Side-chain substitutions in a minibinder against a probable inosine/xanthosine triphosphatase

The binder covered a surface of its target, a probable inosine/xanthosine triphosphatase, where a loop ran into a helix. Leucine, proline and isoleucine formed a nonpolar patch there, with arginines and a lysine nearby. The 90-residue binder met this surface mainly through helix 1, the end of helix 4 and its final residue.

Target sequence: MNSDRYSIRKVAVGSLNPVKIAAVRAVVRRVWPGAVVVGVAVDSGVSLQPLSDEEAIAGATQRARLARTAGAGDLGVGLEGNTVDTGYGMFTTGWAVVADQDGTVSLGSSGRLPLPALVAQAVRQGRELGPLMDELAGETNTKQRQGAVGILTNGLITRQAALEIAVLYALSRFLNPLYQADGS

Starting binder sequence: SKELEEFIEDFRTLLEETRKEVEKEYGGVSEEAKNIMYLLEDVMVELVREGEDESYKNIAKRFSEKHGFGEKVKEVLNAFYKQFLKLWKD

Co-folded model of the target and the binder:
Amino acid sequence: MNSDRYSIRKVAVGSLNPVKIAAVRAVVRRVWPGAVVVGVAVDSGVSLQPLSDEEAIAGATQRARLARTAGAGDLGVGLEGNTVDTGYGMFTTGWAVVADQDGTVSLGSSGRLPLPALVAQAVRQGRELGPLMDELAGETNTKQRQGAVGILTNGLITRQAALEIAVLYALSRFLNPLYQADGS
Amino acid sequence: SKELEEFIEDFRTLLEETRKEVEKEYGGVSEEAKNIMYLLEDVMVELVREGEDESYKNIAKRFSEKHGFGEKVKEVLNAFYKQFLKLWKD
């Protein structure tokens, strides 16, 4: 496995959110079975509600770098979600960023989930997506694991599963040597 | 199970952040406050094993039913709620 070329024993996640940690742990276990994954509290001054991919990626990058240092990890991982308003409607996306010791970052996304018009309208008016979805789904049945993804797909895909895709994609350069091939 | 052990270890990190918040807000961490945090871990283990929702509401309800509600419990649960929202739900 190409991942064997890397000595990864500890991965630090820039969140204490159990769904985010579980997603990273699930993917890391498949790639480096001996590595441990820990959540690290990131300074509260970096929390944003991103309205663009660029903003989410910047936030996730900062979380990844802070977590790697604070958690003394071989890798740091940051996870952020955003909405993006397009000519085809509003979508939500999850981003993962992986940072290594050299400061190199790698990115992956969960893809795009279309938001219902009602939800999109509220987000355009300044509502935060997470609390809005909790409100629409009823607070007594909302778990950390649902999120917009779980609610809007009626449980067919979990928030953890969507984040696992983003994390796995962000790790692709460790899985395939084509990322290191010279273009000579 | 391994998954439960990993989840509870993650939860212990939140409890350590709660301890720091208690120290900051109340000037120290009494032995009673330390015991309350230990009991919060036990409550979380129970909820997970029973397949119950691990929300703050259910944690606080189960804790109150088992251990009652006093001024120190209120102080610790207030600090726990802040860190739960800020960090656990981040």

All structures and binding effects here were model predictions, and experiments might show otherwise. Each trial made one substitution in the best design so far, called the reference.

Trial 1 made D90E at the binder's C-terminus, where the aspartate had a salt bridge with target R63 and a backbone hydrogen bond to target K20. Predicted affinity came out far behind the reference. No reliable bound pose emerged, but the longer side chain may have misplaced the charge.

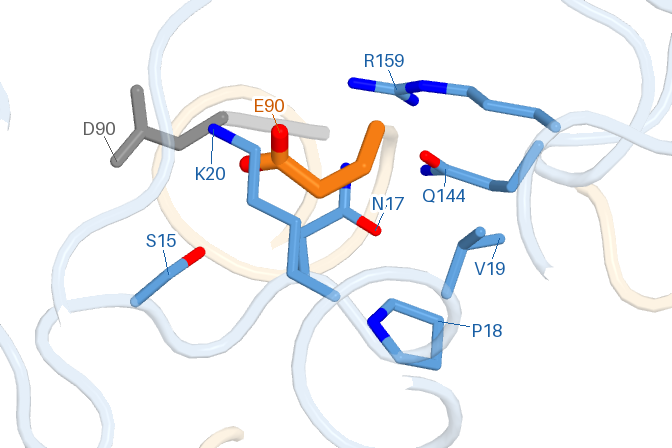
D90E overlaid on the reference pose, with the old side chain gray, the new one orange and target residues, including S15, K20 and R159, blue. Only one of the repeated predictions is pictured each time, with dashes for its possible hydrogen bonds; some don't hold up in repeat predictions, and the text doesn't count them.

Trial 2 made E6Y in helix 1, replacing a glutamate that lay against target R25 and paired with target R29. The model reported greatly impaired binding. It could not place the variant confidently, plausibly because tyrosine offered the arginines no negative charge.

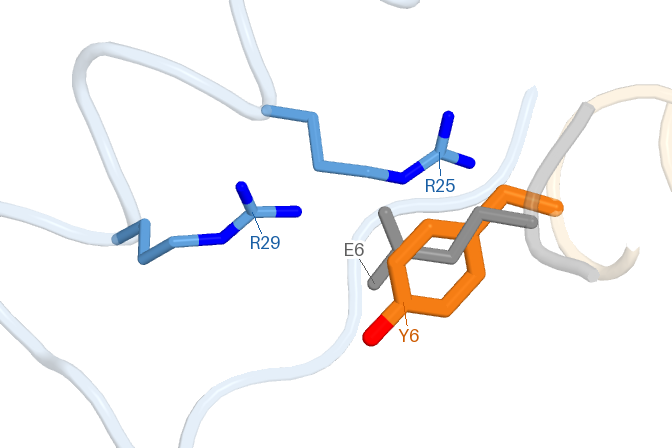
E6Y with target R25 and R29.

Trial 3 made D53R in a binder loop that grazed target T140, T142 and K143. According to the prediction, the variant bound far worse than the reference. Its pose was uncertain, so repulsion from target K143 was only a possibility.

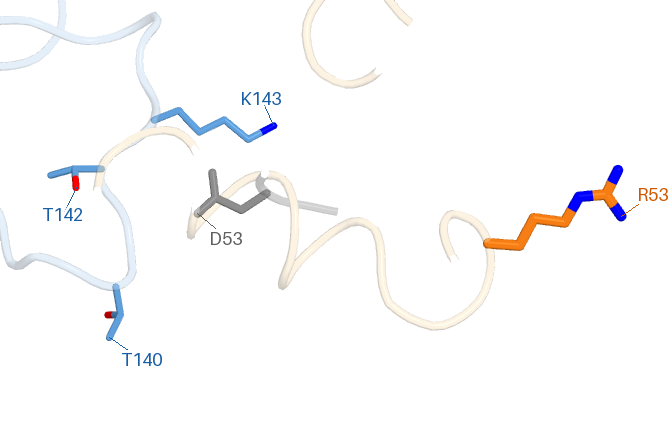
D53R overlaid on the reference pose, with target T140, T142 and K143.

Trial 4 changed helix 1 by T13E, where threonine had rested on target L16. A large loss of predicted binding followed, with no dependable pose. A carboxylate was probably a poor neighbor for the nonpolar leucine.

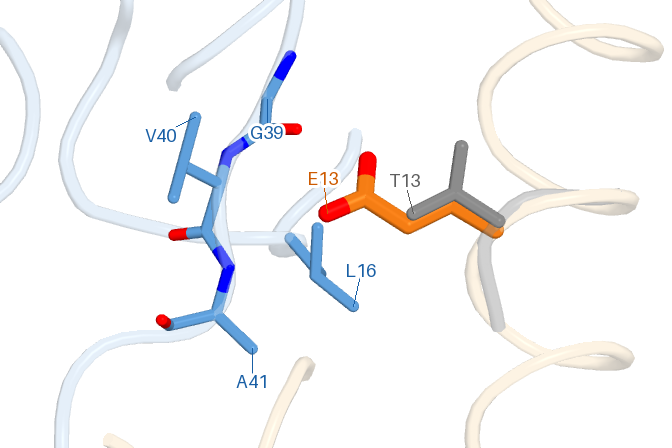
T13E overlaid on the reference pose, with target L16 and A41.

Trial 5 made E6T at the glutamate facing target R25 and R29. Computed affinity fell far behind the reference, and the binder's placement was unresolved. Threonine, short and neutral, presumably gave up the salt bridge as tyrosine had.

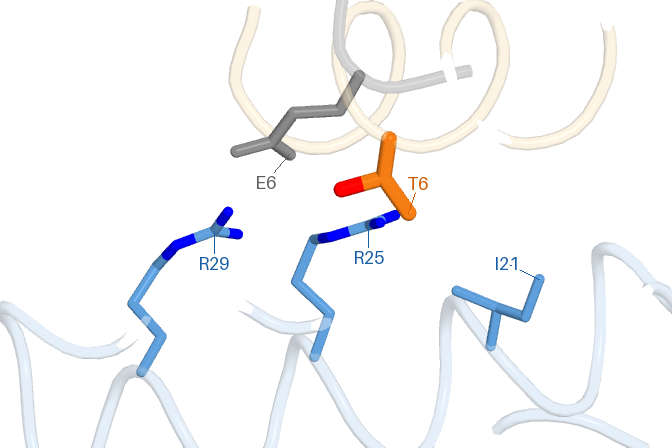
E6T overlaid on the reference pose, with target I21, R25 and R29.

Trial 6 made D10E in helix 1, where aspartate sat against target I21 and formed a salt bridge with target R25. The model indicated much weaker binding and gave no trustworthy pose. Since the charge was unchanged, the extra length was the likely problem.

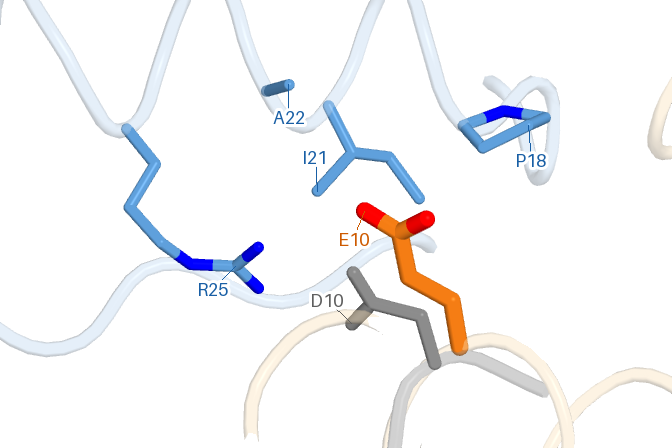
D10E overlaid on the reference pose, with target P18, I21 and R25.

Trial 7 made E6R, reversing the charge of the residue paired with target R29. The variant was predicted to bind far worse than the reference and had no clear pose. Repulsion may have contributed, but the loss common to all three substitutions here was the carboxylate.

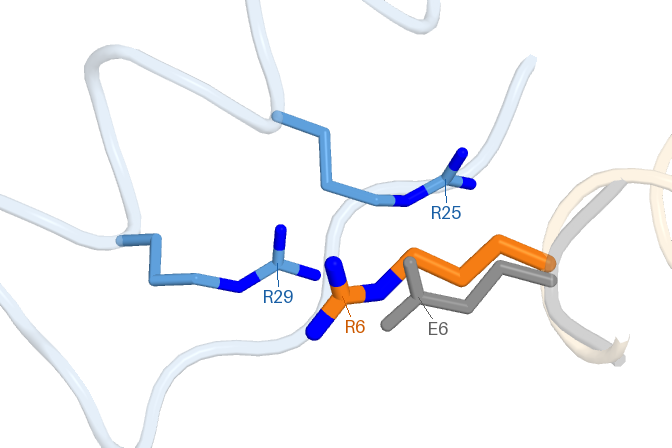
E6R overlaid on the reference pose, with target R25 and R29.

Trial 8 altered the start of helix 1 by K2M, removing a positive charge close to target R29. The result was a steep drop in predicted binding, without a reliable pose. The contacts did not explain this, since separating like charges would ordinarily help.

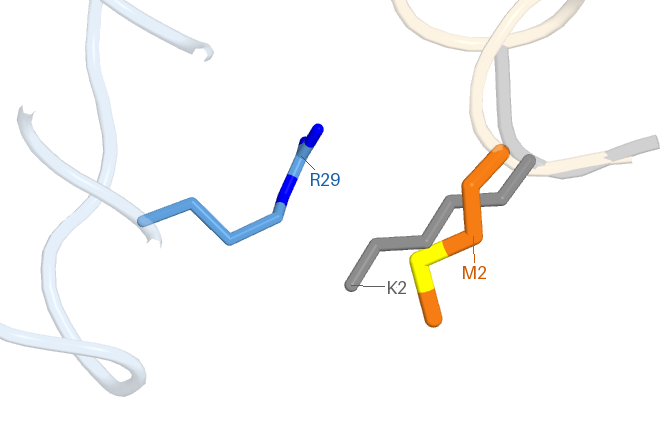
K2M overlaid on the reference pose, with target R29.

Trial 9 made L14W in helix 1, where leucine had brushed target L16. Set against the reference, modelled affinity came out far lower. The pose was uncertain, though tryptophan may have been too bulky to let the helix settle on the target loop.

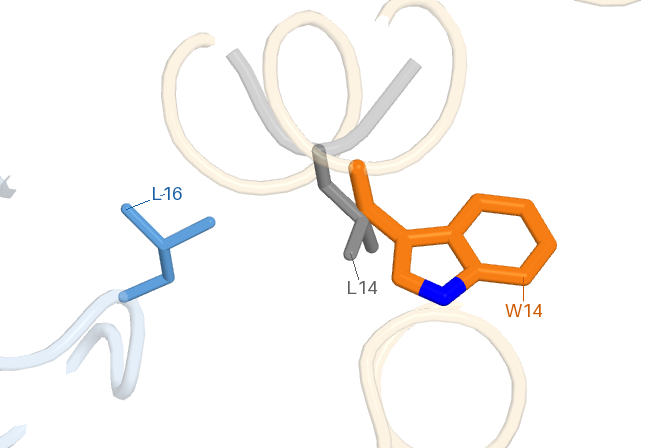
L14W overlaid on the reference pose, with target L16.

Trial 10 made D53E, lengthening the loop aspartate that lightly touched target T140, T142 and K143. The model returned severely impaired binding and no settled pose. Keeping the charge fared as poorly as reversing it, which suggested a role for aspartate's shape, perhaps in organizing the binder's loop.

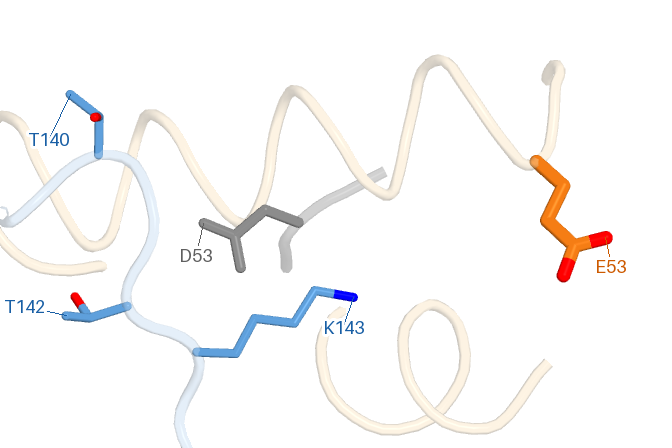
D53E overlaid on the reference pose, with target T140, T142 and K143.

Trial 11 made E21R farther along helix 1, at a glutamate with no consistent target contact. By the prediction, the variant bound far better, and it became the reference. The arginine only grazed target A41, while binder D90 gained a backbone hydrogen bond to target S15. These small changes hardly accounted for so large a gain. A positive charge may also have suited the neighborhood of target D43 better than a negative one.

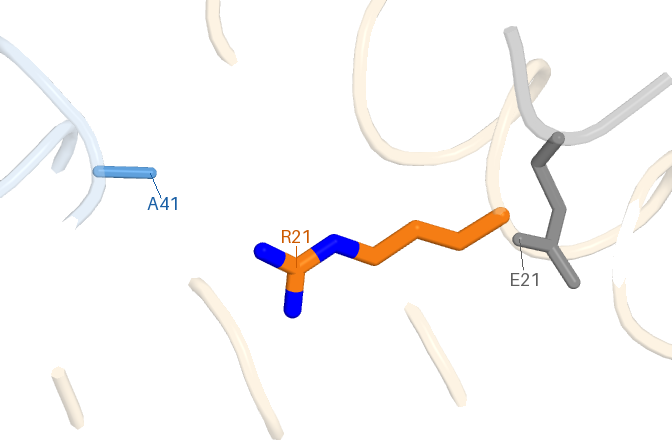
E21R with target A41.

Trial 12 applied D10E to the reference that now carried R21, in which the aspartate lay against target P18 and I21 and paired with target R25. A large predicted impairment followed. Glutamate kept all of these contacts, so they did not explain the loss. The longer, more flexible chain may have held them at a greater cost in strain or lost freedom.

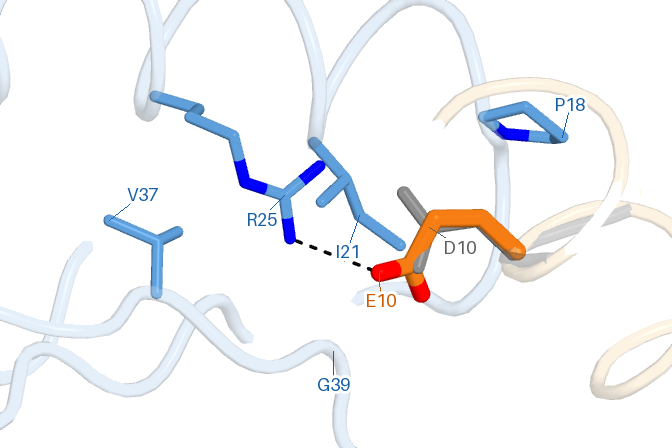
D10E with target P18, I21 and R25.

Trial 13 made K57I in helix 3, where lysine had no lasting contact with the target. Predicted affinity trailed the reference by a wide margin, and the variant could not be placed with confidence. No interface contact accounted for this, so the effect may have arisen within the binder.

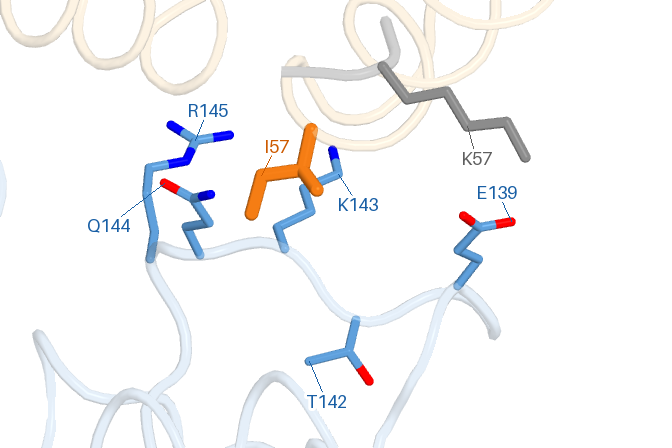
K57I overlaid on the reference pose, with target E139, K143 and R145.

Trial 14 made T13F, at a threonine that only skimmed target L16 in this reference. The model showed essentially unaltered binding, and the substitution was not kept. Phenylalanine packed against target L16, and binder D90 gained packing with target R63. The leucine apparently tolerated a nonpolar neighbor, but the added contact brought no clear benefit.

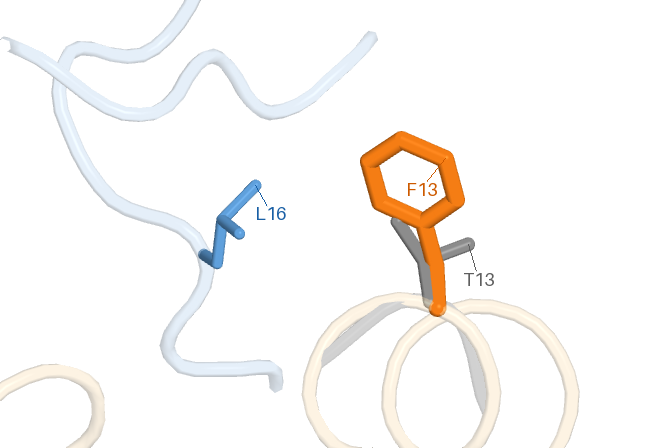
T13F with target L16.

Trial 15 made L14A, shortening a leucine that now nestled against target L16. The prediction had the variant binding worse than the reference. Alanine made only glancing contact with target L16 and P18. Binder L87 gained packing on target L16, seemingly too little to replace the lost nonpolar surface.

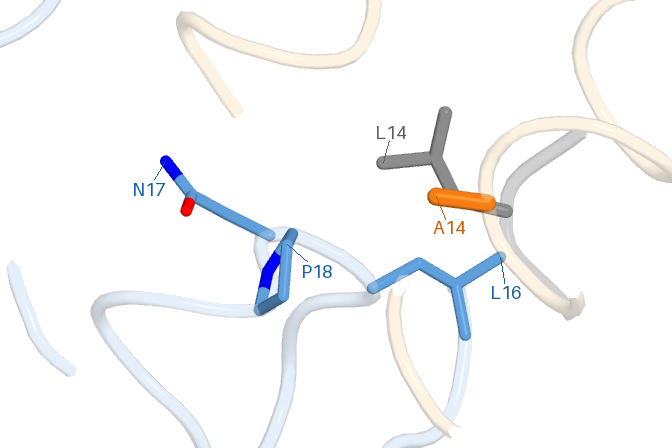
L14A with target L16, N17 and P18.

Trial 16 changed the terminal residue by D90Q. The aspartate had a salt bridge with target R63 and backbone hydrogen bonds to target S15 and K20. Predicted binding was enhanced, and the variant became the reference. Glutamine lost the salt bridge and the bond to S15, but kept the bond to K20, packed against S15 and R63, and hydrogen-bonded to the backbone of target V42. An amide can donate a hydrogen bond where a carboxylate cannot, which might explain the contrast with the similarly sized glutamate, although that was tried before E21R.

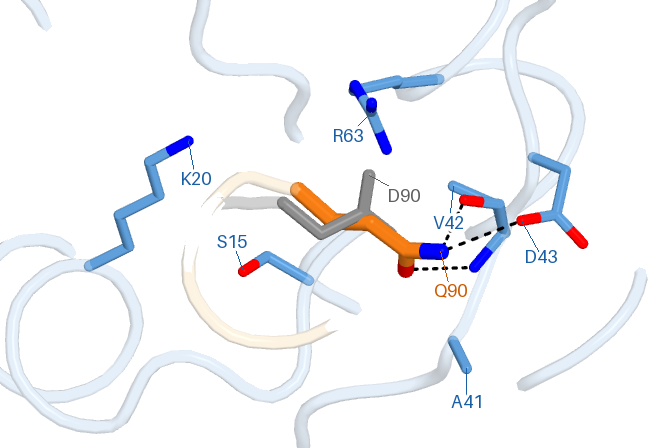
D90Q with target S15, K20, V42 and R63.

The best design overall carried E21R and D90Q. It was predicted to bind far better than the start, with a confidently modelled interface.

Final binder sequence: SKELEEFIEDFRTLLEETRKRVEKEYGGVSEEAKNIMYLLEDVMVELVREGEDESYKNIAKRFSEKHGFGEKVKEVLNAFYKQFLKLWKQ

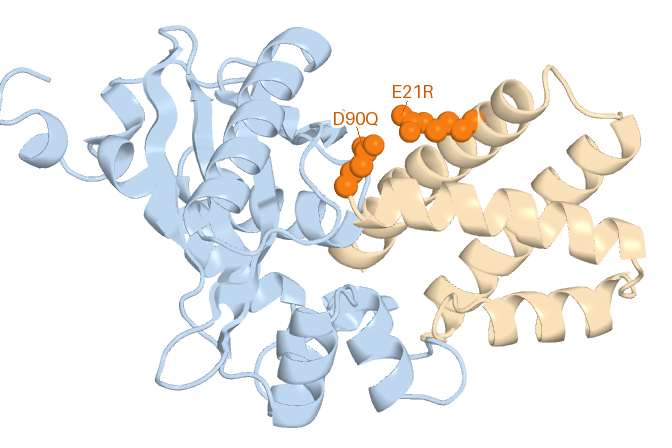
The whole final complex, with the target pale blue, the binder pale orange and the side chains changed by E21R and D90Q as orange spheres.

The predictions favored a binder that covered the target's nonpolar patch and matched the charges around it. In the final complex, binder F7, F11 and W88 gathered on target P18, with F7 and W88 also reaching target V19 and R145. Binder E17 lay against target L16, and binder K89 paired with target E128. None of these positions was varied, so their importance rested on the modelled structure alone.

Among the tested binder positions, the predictions favored glutamate at 6 for target R29, the shorter aspartate at 10 for target R25, and a medium-sized nonpolar leucine at 14 for target L16. They also favored arginine at 21, which formed a salt bridge with target D43 in the final complex, and a neutral glutamine at 90 that reached the target backbone. Position 13 accepted threonine or phenylalanine.

The predictions disfavored removing the acid at binder position 6, lengthening the acids at 10, 53 or 90, placing glutamate at 13, and making 14 much larger or smaller. They also favored leaving binder K2, D53 and K57 alone, even though their contacts looked unfavorable, faint or absent.